# An antibody Fv against receptor-type tyrosine-protein phosphatase delta

Our starting design was an antibody Fv that sat with both chains against a fibronectin type-III domain of mouse receptor-type tyrosine-protein phosphatase delta.

The target: FAKNFHVKAVMKTSVLLSWEIPENYNSAMPFKILYDDGKMVEEVDGRATQKLIVNLKPEKSYSFVLTNRGNSAGGLQHRVTAKTAPD

The starting design: VH: EVQLLESGGGLVQPGGSLRLSCAASGFTIDDYSISWVRQAPGKGLEWVSSISWLFGSTYYADSVKGRFTISRDNSKNTLYLQMNSLRAEDTAVYYCARADPDRDDDDRGFAVWGQGTTVTVSS VL: QAVLTQPASLSASPGASASLTCTLRSGIDVGNYVIYWYQQKPGSPPQYLLRYLMDSFKQQGSGVPSRFSGSKDASANAGILLISGLQSEDEADYYCMIANRSVRVFGGGTKLTVL

Co-folded model of the target and the binder:
Amino acid sequence: FAKNFHVKAVMKTSVLLSWEIPENYNSAMPFKILYDDGKMVEEVDGRATQKLIVNLKPEKSYSFVLTNRGNSAGGLQHRVTAKTAPD
Amino acid sequence: EVQLLESGGGLVQPGGSLRLSCAASGFTIDDYSISWVRQAPGKGLEWVSSISWLFGSTYYADSVKGRFTISRDNSKNTLYLQMNSLRAEDTAVYYCARADPDRDDDDRGFAVWGQGTTVTVSS
Amino acid sequence: QAVLTQPASLSASPGASASLTCTLRSGIDVGNYVIYWYQQKPGSPPQYLLRYLMDSFKQQGSGVPSRFSGSKDASANAGILLISGLQSEDEADYYCMIANRSVRVFGGGTKLTVL
């Protein structure tokens, strides 16, 4: 599964998230990024290592969860928090 | 070799319908987000519609919403655009385009393009 | 009130540099968006050139010469495509694009003439 899920950059209305893919990870396994208390979901290609989340409110804290699609029974996930910059 | 080949363009009257096809080769069509982008004669590029690879979620430009339907047939490795209630402003070359999700991208760009198929909507 | 504004045309000499701008509408901050760039020659489909968010998040398209580069001018609220060492083959239309989630928006394009 992905590791080192972290916030790479923070802007006024967007956040750049980054992670690493282990060499043995099956790239056919997609990721999701959940935010805004699980109300928002971004699909992420299993080959990707970064994602820009746009259309956020300025000066607001967001919690982002990177998880995989089929992991409910033994699922892996990582969580990071970022606050968007002032307007 | 990765290729996209559009077909199904032609001359149609206003209010008519056409279905465009985009045959993919060198990759499996449901492994990538695929989109339609059009270009009216002498004009710039306009995004029309996209289908996401994993969930098959569909997205449309406001100018075509409710009139156009994007779909794919994985058994034929082909993307479709069903165009209904056609208007003169829909006259364009229609391209299909594929994302190229490398490690640093969220697959929103258009890295691979087909040759285009021409749709003319005219009385 | 176009979301992205590009000059309609630009001319430059062989060997010189061309700086193509893509200005975002007031209220849309260039710093928050990846700027994608495409080249289109007459009679051909567009080709992906590069994308740019910041120096640590950018990508050159496959086979695209390093003389093509992206940047931003925050004071002008614009994305920039720089083409250095201009060659006659660089004569083309150039489009910028941004994505707001699933929606993509192109600029009107710039016709670059090399003469």
């Amino acid at each position: 599964f992905a590791k080192n899920f972290h916030v790479k950059a923070v802007m006024k209305t967007s956040v750049l998230l980054s992670w690493e893919i282990p060499e043995n990870y099956n790239s056919a396994m997609p990721f999701k990024i959940l935010y805004d208390d699980g109300k928002m979901v971004e699909e992420v290609d299993g080959r990707a290592t970064q994602k820009l989340i746009v259309n956020l409110k300025p000066e607001k804290s967001y919690s982002f969860v990177l998880t995989n699609r089929g992991n409910s029974a033994g699922g892996l996930q990582h969580r990071v928090t970022a606050k968007t910059a002032p307007d | 070799e990765v290729q996209l080949l559009e077909s199904g363009g032609g001359l149609v009257q206003p209010g008519g319908s056409l279905r465009l096809s985009c045959a993919a080769s060198g990759f499996t069509i449901d492994d990538y987000s695929i989109s339609w982008v059009r270009q009216a004669p002498g004009k710039g590029l306009e995004w029309v519609s996209s289908i996401s690879w994993l969930f098959g979620s569909t997205y449309y430009a406001d100018s075509v919403k409710g009139r156009f339907t994007i779909s794919r047939d994985n058994s034929k490795n082909t993307l479709y655009l069903q165009m209904n209630s056609l208007r003169a402003e829909d006259t364009a070359v229609y391209y299909c385009a594929r994302a190229d999700p490398d490690r640093d991208d969220d697959d929103r760009g258009f890295a691979v393009w087909g040759q285009g198929t021409t749709v003319t909507v005219s009385s | 009130q176009a979301v992205l504004t590009q000059p309609a045309s630009l001319s430059a000499s062989p060997g010189a540099s061309a700086s193509l701008t893509c200005t975002l509408r007031s209220g849309i901050d260039v710093g928050n968006y990846v700027i994608y760039w495409y080249q289109q020659k007459p009679g051909s489909p567009p080709q992906y050139l590069l994308r740019y968010l910041m120096d640590s998040f950018k990508q050159q398209g496959s086979g695209v010469p390093s003389r093509f580069s992206g940047s931003k001018d925050a004071s002008a609220n614009a994305g920039i495509l720089l083409i250095s060492g201009l060659q006659s083959e660089d004569e083309a239309d150039y489009y910028c694009m941004i994505a707001n989630r699933s929606v993509r928006v192109f600029g009107g394009g710039t016709k670059l003439t090399v003469l």

Numbering runs sequentially along each chain. Antibody residues are marked heavy or light, and all others belong to the target.

Heavy CDR-H3 ran alongside Thr49, Gln50 and Lys51, while CDR-H2 covered Pro30, Glu43 and Asp45. The light chain met the Lys12 to Ser14 loop and the hydrophobic Leu16, Leu52 and Val54. Every structure, gain, loss and tie we will discuss was computed rather than measured.

## 1. Light Leu53Trp and Met54Ile

We begin with two edits in CDR-L2, where light Leu53 rested on Leu52 and light Met54 on Ala9 and Met11. Predicted binding was far weaker than the start's. No reliable pose emerged, so contacts could not tell us why.

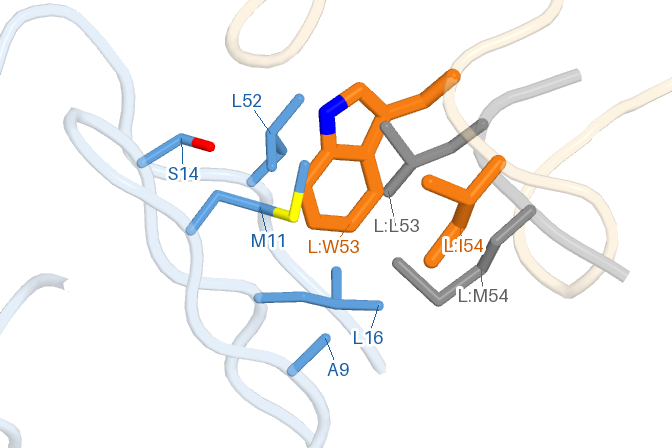
Light Leu53Trp and Met54Ile near Ala9, Met11 and Leu52, with old side chains gray, new ones orange and target residues blue. The close-ups each come from a single predicted structure, whose polar contacts are dashed; the discussion ignores those that don't recur across predictions.

## 2. Heavy Asp105Phe

Heavy Asp105 only grazed Ala48 and Gln50. With phenylalanine there, the candidate was expected to be a far stronger binder, and it became the current lead. The ring lay against Gln50, Lys51 and Leu52, probably burying strand surface that a short, charged side chain could not cover.

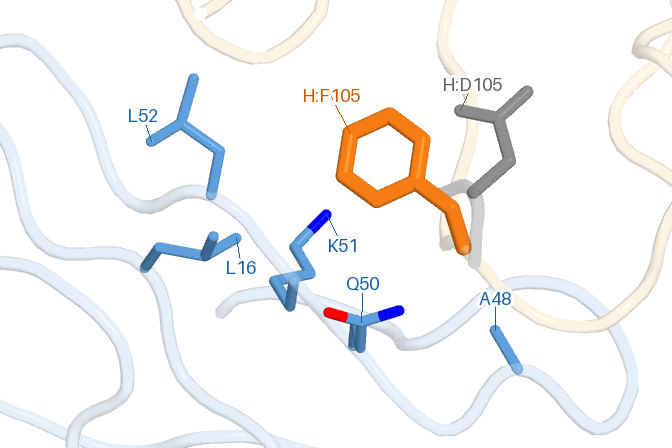
Heavy Asp105Phe beside Gln50, Lys51 and Leu52.

## 3. Heavy Phe55Asn

In the current lead, heavy Phe55 leaned on Lys32. Changing it to asparagine was predicted to impair binding. The new side chain hardly reached Glu43, and heavy Ser52 and Ser57 lost their hydrogen bonds to that glutamate, perhaps a costly loss because nothing replaced them.

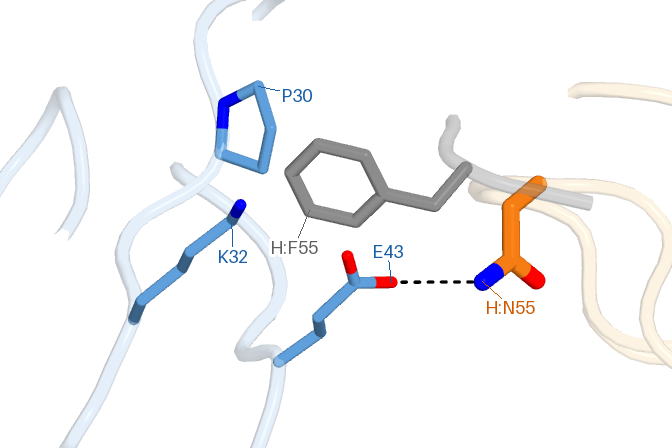
Heavy Phe55Asn near Pro30, Lys32 and Glu43.

## 4. Light Tyr33His

Next, histidine replaced light Tyr33, which lay against Val54. This edit was predicted to be severely damaging. The smaller, more polar ring scarcely met Val54, and three CDR-H3 hydrogen bonds to the target disappeared, suggesting that the tyrosine helped seat both chains.

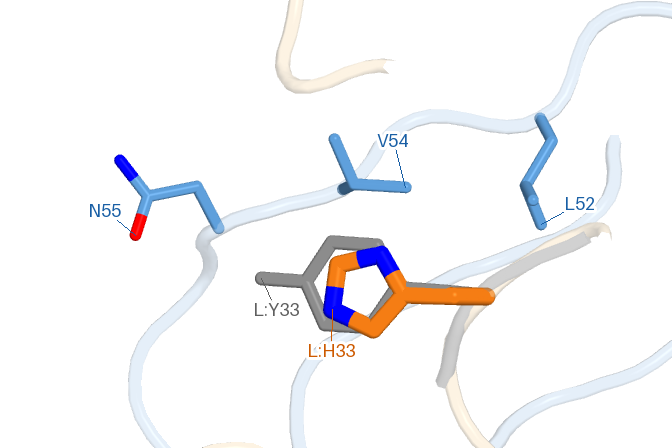
Light Tyr33His near Leu52, Val54 and Asn55.

## 5. Light Asn32Arg and Leu53Ile

Light Asn32 hydrogen-bonded along Lys12, Thr13 and Ser14, while light Leu53 touched Met11 and Leu52. With arginine and isoleucine in their respective places, predicted binding was much weaker. The pose was uncertain. A long cation might fit poorly beside Lys12, but either edit could have been responsible.

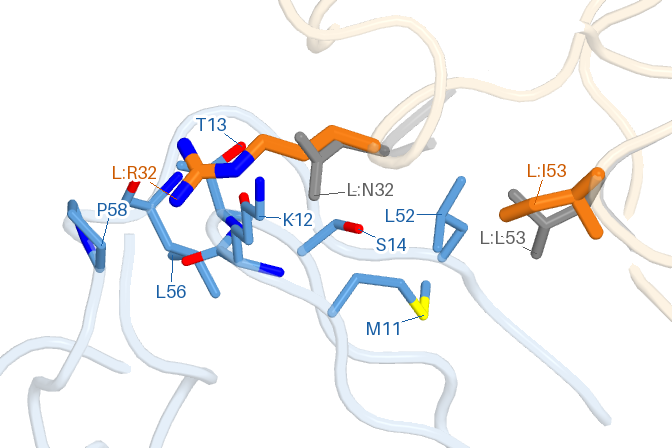
Light Asn32Arg and Leu53Ile, laid onto the earlier design's pose, near Met11 to Ser14 and Leu52.

## 6. Heavy Asp106His and light Val34Tyr

These edits changed a busy position and a quiet one. Heavy Asp106 contacted Val44, Asp45 and Gln50 and formed a salt bridge with Lys51, whereas light Val34 just brushed Leu52. The candidate was expected to be a far weaker binder. It could not be placed reliably, so crowding by the larger rings remained a guess.

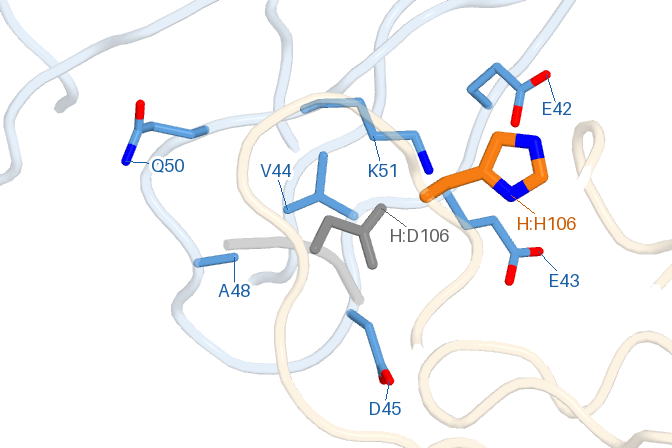
Heavy Asp106His, laid onto the earlier design's pose, near Val44, Asp45, Gln50 and Lys51.

## 7. Light Tyr33Phe

What about removing only the hydroxyl from light Tyr33, the ring on Val54? That was predicted to impair binding. Phenylalanine kept the Val54 contact, but heavy Asp104 lost hydrogen bonds to Thr49 and Gln50, and heavy Phe105 left Lys51. The hydroxyl seemed to matter, although the local contacts did not show how.

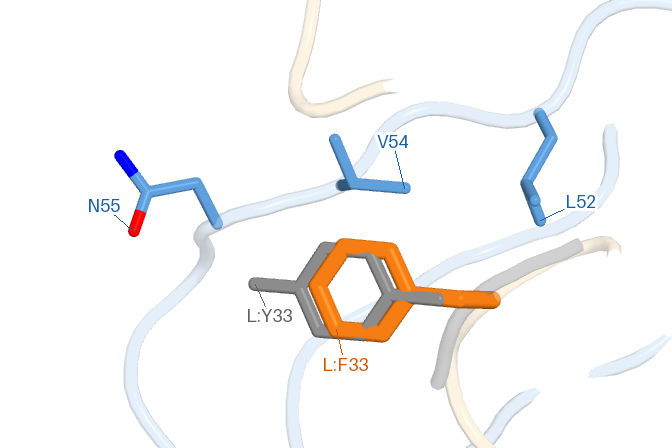
Light Tyr33Phe beside Leu52, Val54 and Asn55.

## 8. Heavy Phe55Ser

Back in CDR-H2, serine replaced heavy Phe55 and its contact with Lys32. The edit was predicted to be tolerated, leaving the current lead in place. Heavy Ser52 and Ser57 again lost their bonds to Glu43, but the new serine made its own, which may have compensated where asparagine could not.

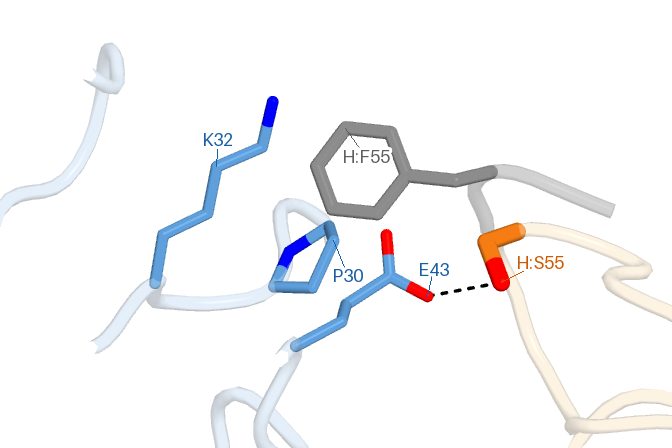
Heavy Phe55Ser near Pro30, Lys32 and Glu43.

## 9. Heavy Leu54Phe and Asp106Phe

Here phenylalanines replaced heavy Leu54, on Pro30, and heavy Asp106, bonded to Asp45, Gln50 and Lys51. Predicted binding was far weaker. Heavy Phe54 still touched Pro30, while heavy Phe106 lay along Gln50 to Leu52 without the aspartate's polar bonds. That loss was the likelier cause, though the edits were not separated.

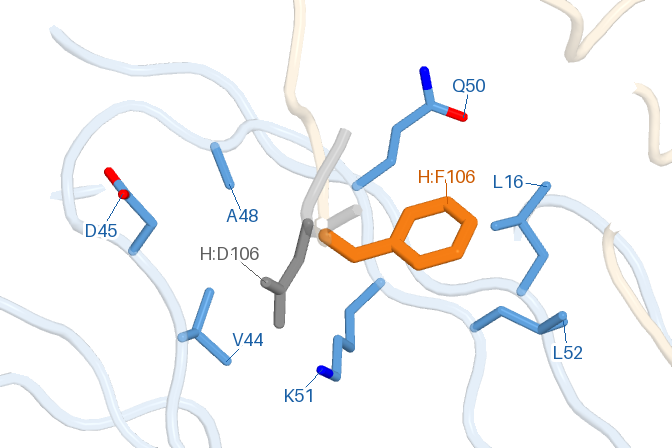
Heavy Asp106Phe near Asp45, Gln50, Lys51 and Leu52.

## 10. Heavy Phe105Leu and light Arg101His

Heavy Phe105 covered Gln50 to Leu52, and light Arg101 paired with Glu42 while contacting Tyr35, Met40 and Asn55. Swapping them for leucine and histidine was predicted to be damaging. Leucine made only glancing contacts, and histidine bonded to Glu42 and Val54 without a salt bridge. Both replacements probably lacked the necessary reach.

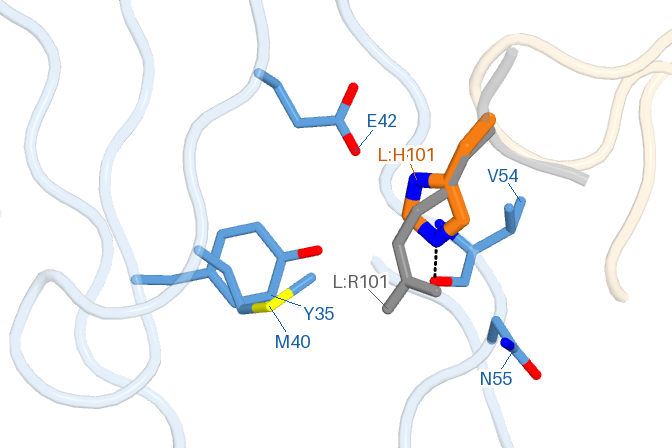
Light Arg101His among Tyr35, Met40, Glu42, Val54 and Asn55.

## 11. Heavy Asp106Ser and light Asn32Asp

Heavy Asp106 paired with Lys51 but sat near the like-charged Asp45, and light Asn32 held the Lys12 to Ser14 loop. Serine at the first and aspartate at the second were together predicted to be advantageous, and both were carried forward.

Heavy Ser106 kept the bonds to the Asp45 and Gln50 backbones, while heavy Asp107 took over the Lys51 salt bridge. Light Asp32 gained a bond to the Ser14 backbone and packed more broadly along the loop. Less repulsion, a closer grip on the loop, or both could explain the gain.

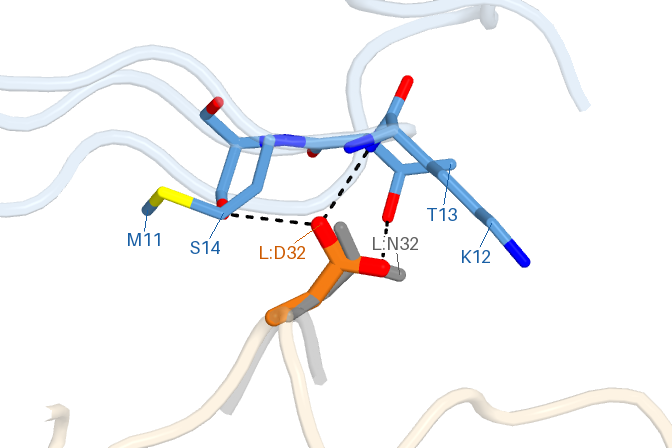
Light Asn32Asp against Met11, Lys12, Thr13 and Ser14.

## 12. Heavy Ser106Trp

Tryptophan then replaced the new heavy Ser106, nestled among Asp45, Gln50 and Lys51. This candidate was expected to be a much weaker binder than the current lead. Tryptophan touched only Asp45, the serine's hydrogen bonds vanished, and heavy Phe105 lost Lys51 and Leu52. The site apparently had little room for bulk.

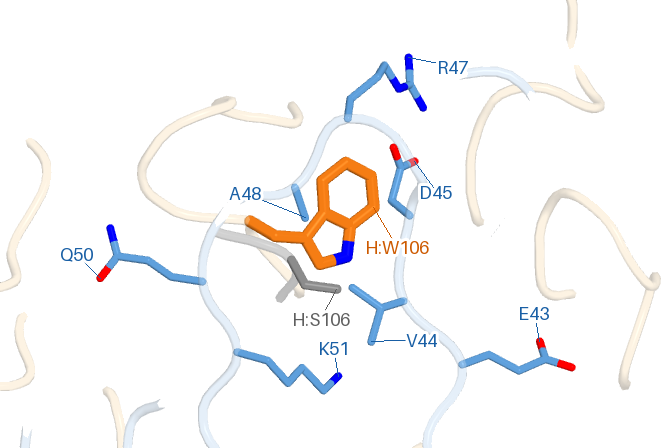
Heavy Ser106Trp near Asp45, Gln50 and Lys51.

## 13. Heavy Trp53Arg and Asp107Trp

Heavy Trp53 rested on Asp45 and Arg47, and heavy Asp107 paired with Lys51. Changing them to arginine and tryptophan was predicted to impair binding. The arginine formed a salt bridge with Asp45, but heavy Trp107 found no lasting partner. The new charge pair seemingly did not repay the lost contacts.

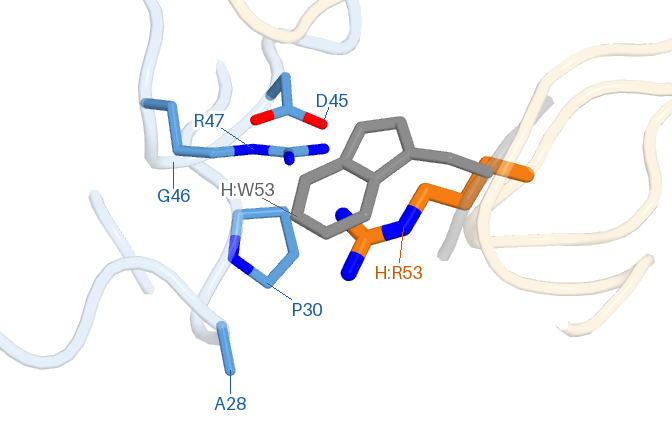
Heavy Trp53Arg near Pro30, Asp45 and Arg47.

## 14. Heavy Asp104Leu and light Asp29Glu

Leucine replaced heavy Asp104, whose backbone bonded to Gln50, and glutamate replaced light Asp29, the salt-bridge partner of Lys12. Predicted binding was far weaker. Both positions kept those partners, so the contacts explained little of the drop. Light Glu29 did approach Asp87, a possible repulsion, and leucine may have suited CDR-H3's shape less well.

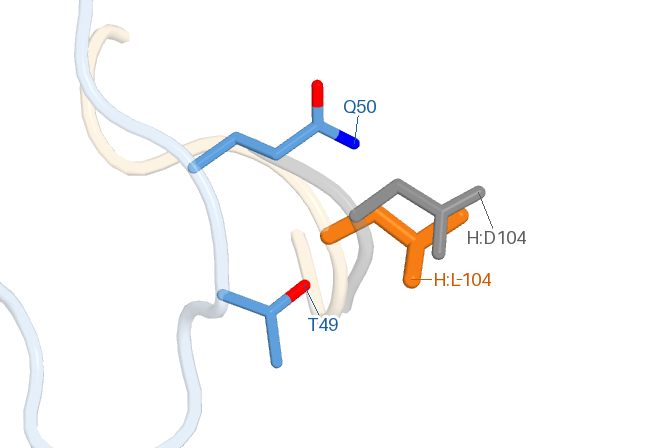
Heavy Asp104Leu beside Thr49 and Gln50.

## 15. Heavy Trp53Tyr and Leu54Gly

Heavy Trp53, on Asp45 and Arg47, became tyrosine, and heavy Leu54, on Pro30, became glycine. The pair was predicted to improve binding, making this candidate the current lead. Tyrosine kept the old contacts, spread over Ala28 to Pro30, and hydrogen-bonded to Asp45 and the backbones of Met29 and Gly46. Glycine made little contact but may have cleared space, so neither edit could take sole credit.

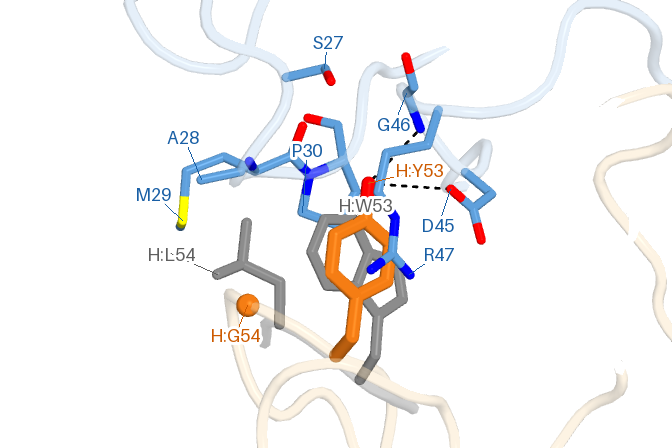
Heavy Trp53Tyr and Leu54Gly near Ala28 to Pro30 and Asp45 to Arg47.

## 16. Heavy Asp102Glu and Asp107Arg

Heavy Asp102 had no consistent target contact, while heavy Asp107 held Lys51. Glutamate and arginine in their places were predicted to be highly damaging. Glutamate stayed unengaged, and arginine paired with Asp45 close to the positive Arg47. Heavy Ser106 lost its bonds to the target backbone, suggesting that the loop had been disturbed.

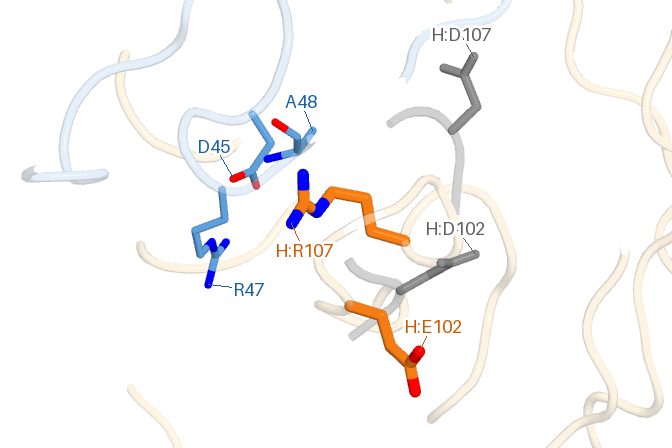
Heavy Asp107Arg and Asp102Glu, with the old binder laid onto the new pose, near Asp45, Arg47 and Ala48.

## 17. Heavy Arg103Lys and Asp107Leu

Lysine replaced heavy Arg103, whose backbone paired with Thr49, and leucine replaced heavy Asp107 at Lys51. The result was expected to be a weaker binder. Lysine preserved the backbone pairing, but leucine made no stable contact, leaving the lost salt bridge as the likelier cause.

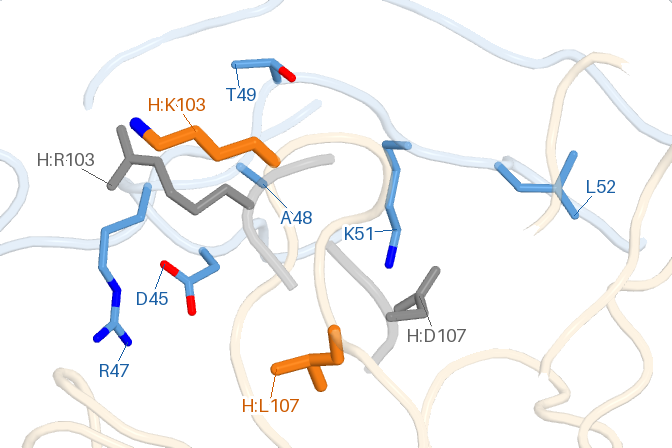
Heavy Arg103Lys and Asp107Leu near Asp45, Thr49 and Lys51.

## What this target wants from a binder

Candidate 15 was the best overall, with predicted binding far stronger than the start's. It carried heavy Trp53Tyr, Leu54Gly, Asp105Phe and Asp106Ser, plus light Asn32Asp.

Its sequence: VH: EVQLLESGGGLVQPGGSLRLSCAASGFTIDDYSISWVRQAPGKGLEWVSSISYGFGSTYYADSVKGRFTISRDNSKNTLYLQMNSLRAEDTAVYYCARADPDRDFSDRGFAVWGQGTTVTVSS VL: QAVLTQPASLSASPGASASLTCTLRSGIDVGDYVIYWYQQKPGSPPQYLLRYLMDSFKQQGSGVPSRFSGSKDASANAGILLISGLQSEDEADYYCMIANRSVRVFGGGTKLTVL

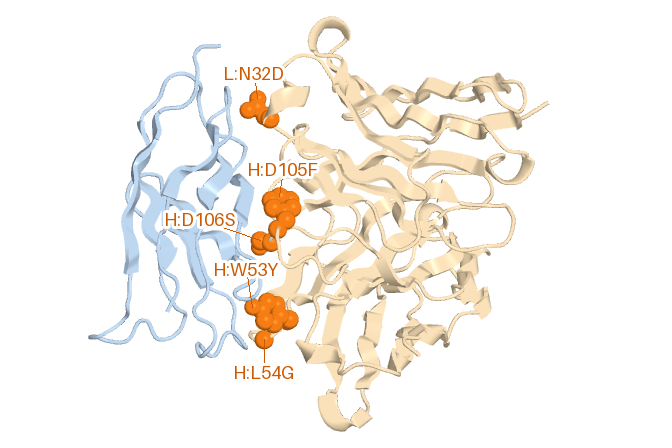
The whole final complex, target pale blue and binder pale orange, with side chains that differ from the start as orange spheres.

The predictions favored a CDR-H3 whose backbone paired with Thr49 and Gln50, with an aromatic ring at heavy 105, the only gain traced to a single edit. Beside it, they favored a small polar residue at heavy 106 and an acid at heavy 107 facing Lys51.

Around that core, they preferred tyrosine with glycine at heavy 53 and 54, aspartates at light 29 and 32 for the Lys12 loop, tyrosine at light 33 on Val54, and arginine at light 101 reaching Glu42. Apart from light 33, these preferences rested on paired edits.

The predictions argued against bulk at heavy 106, histidine or phenylalanine at light 33, and asparagine at heavy 55. Less certainly, they also disfavored replacing light Leu53, heavy Asp104 or heavy Asp107.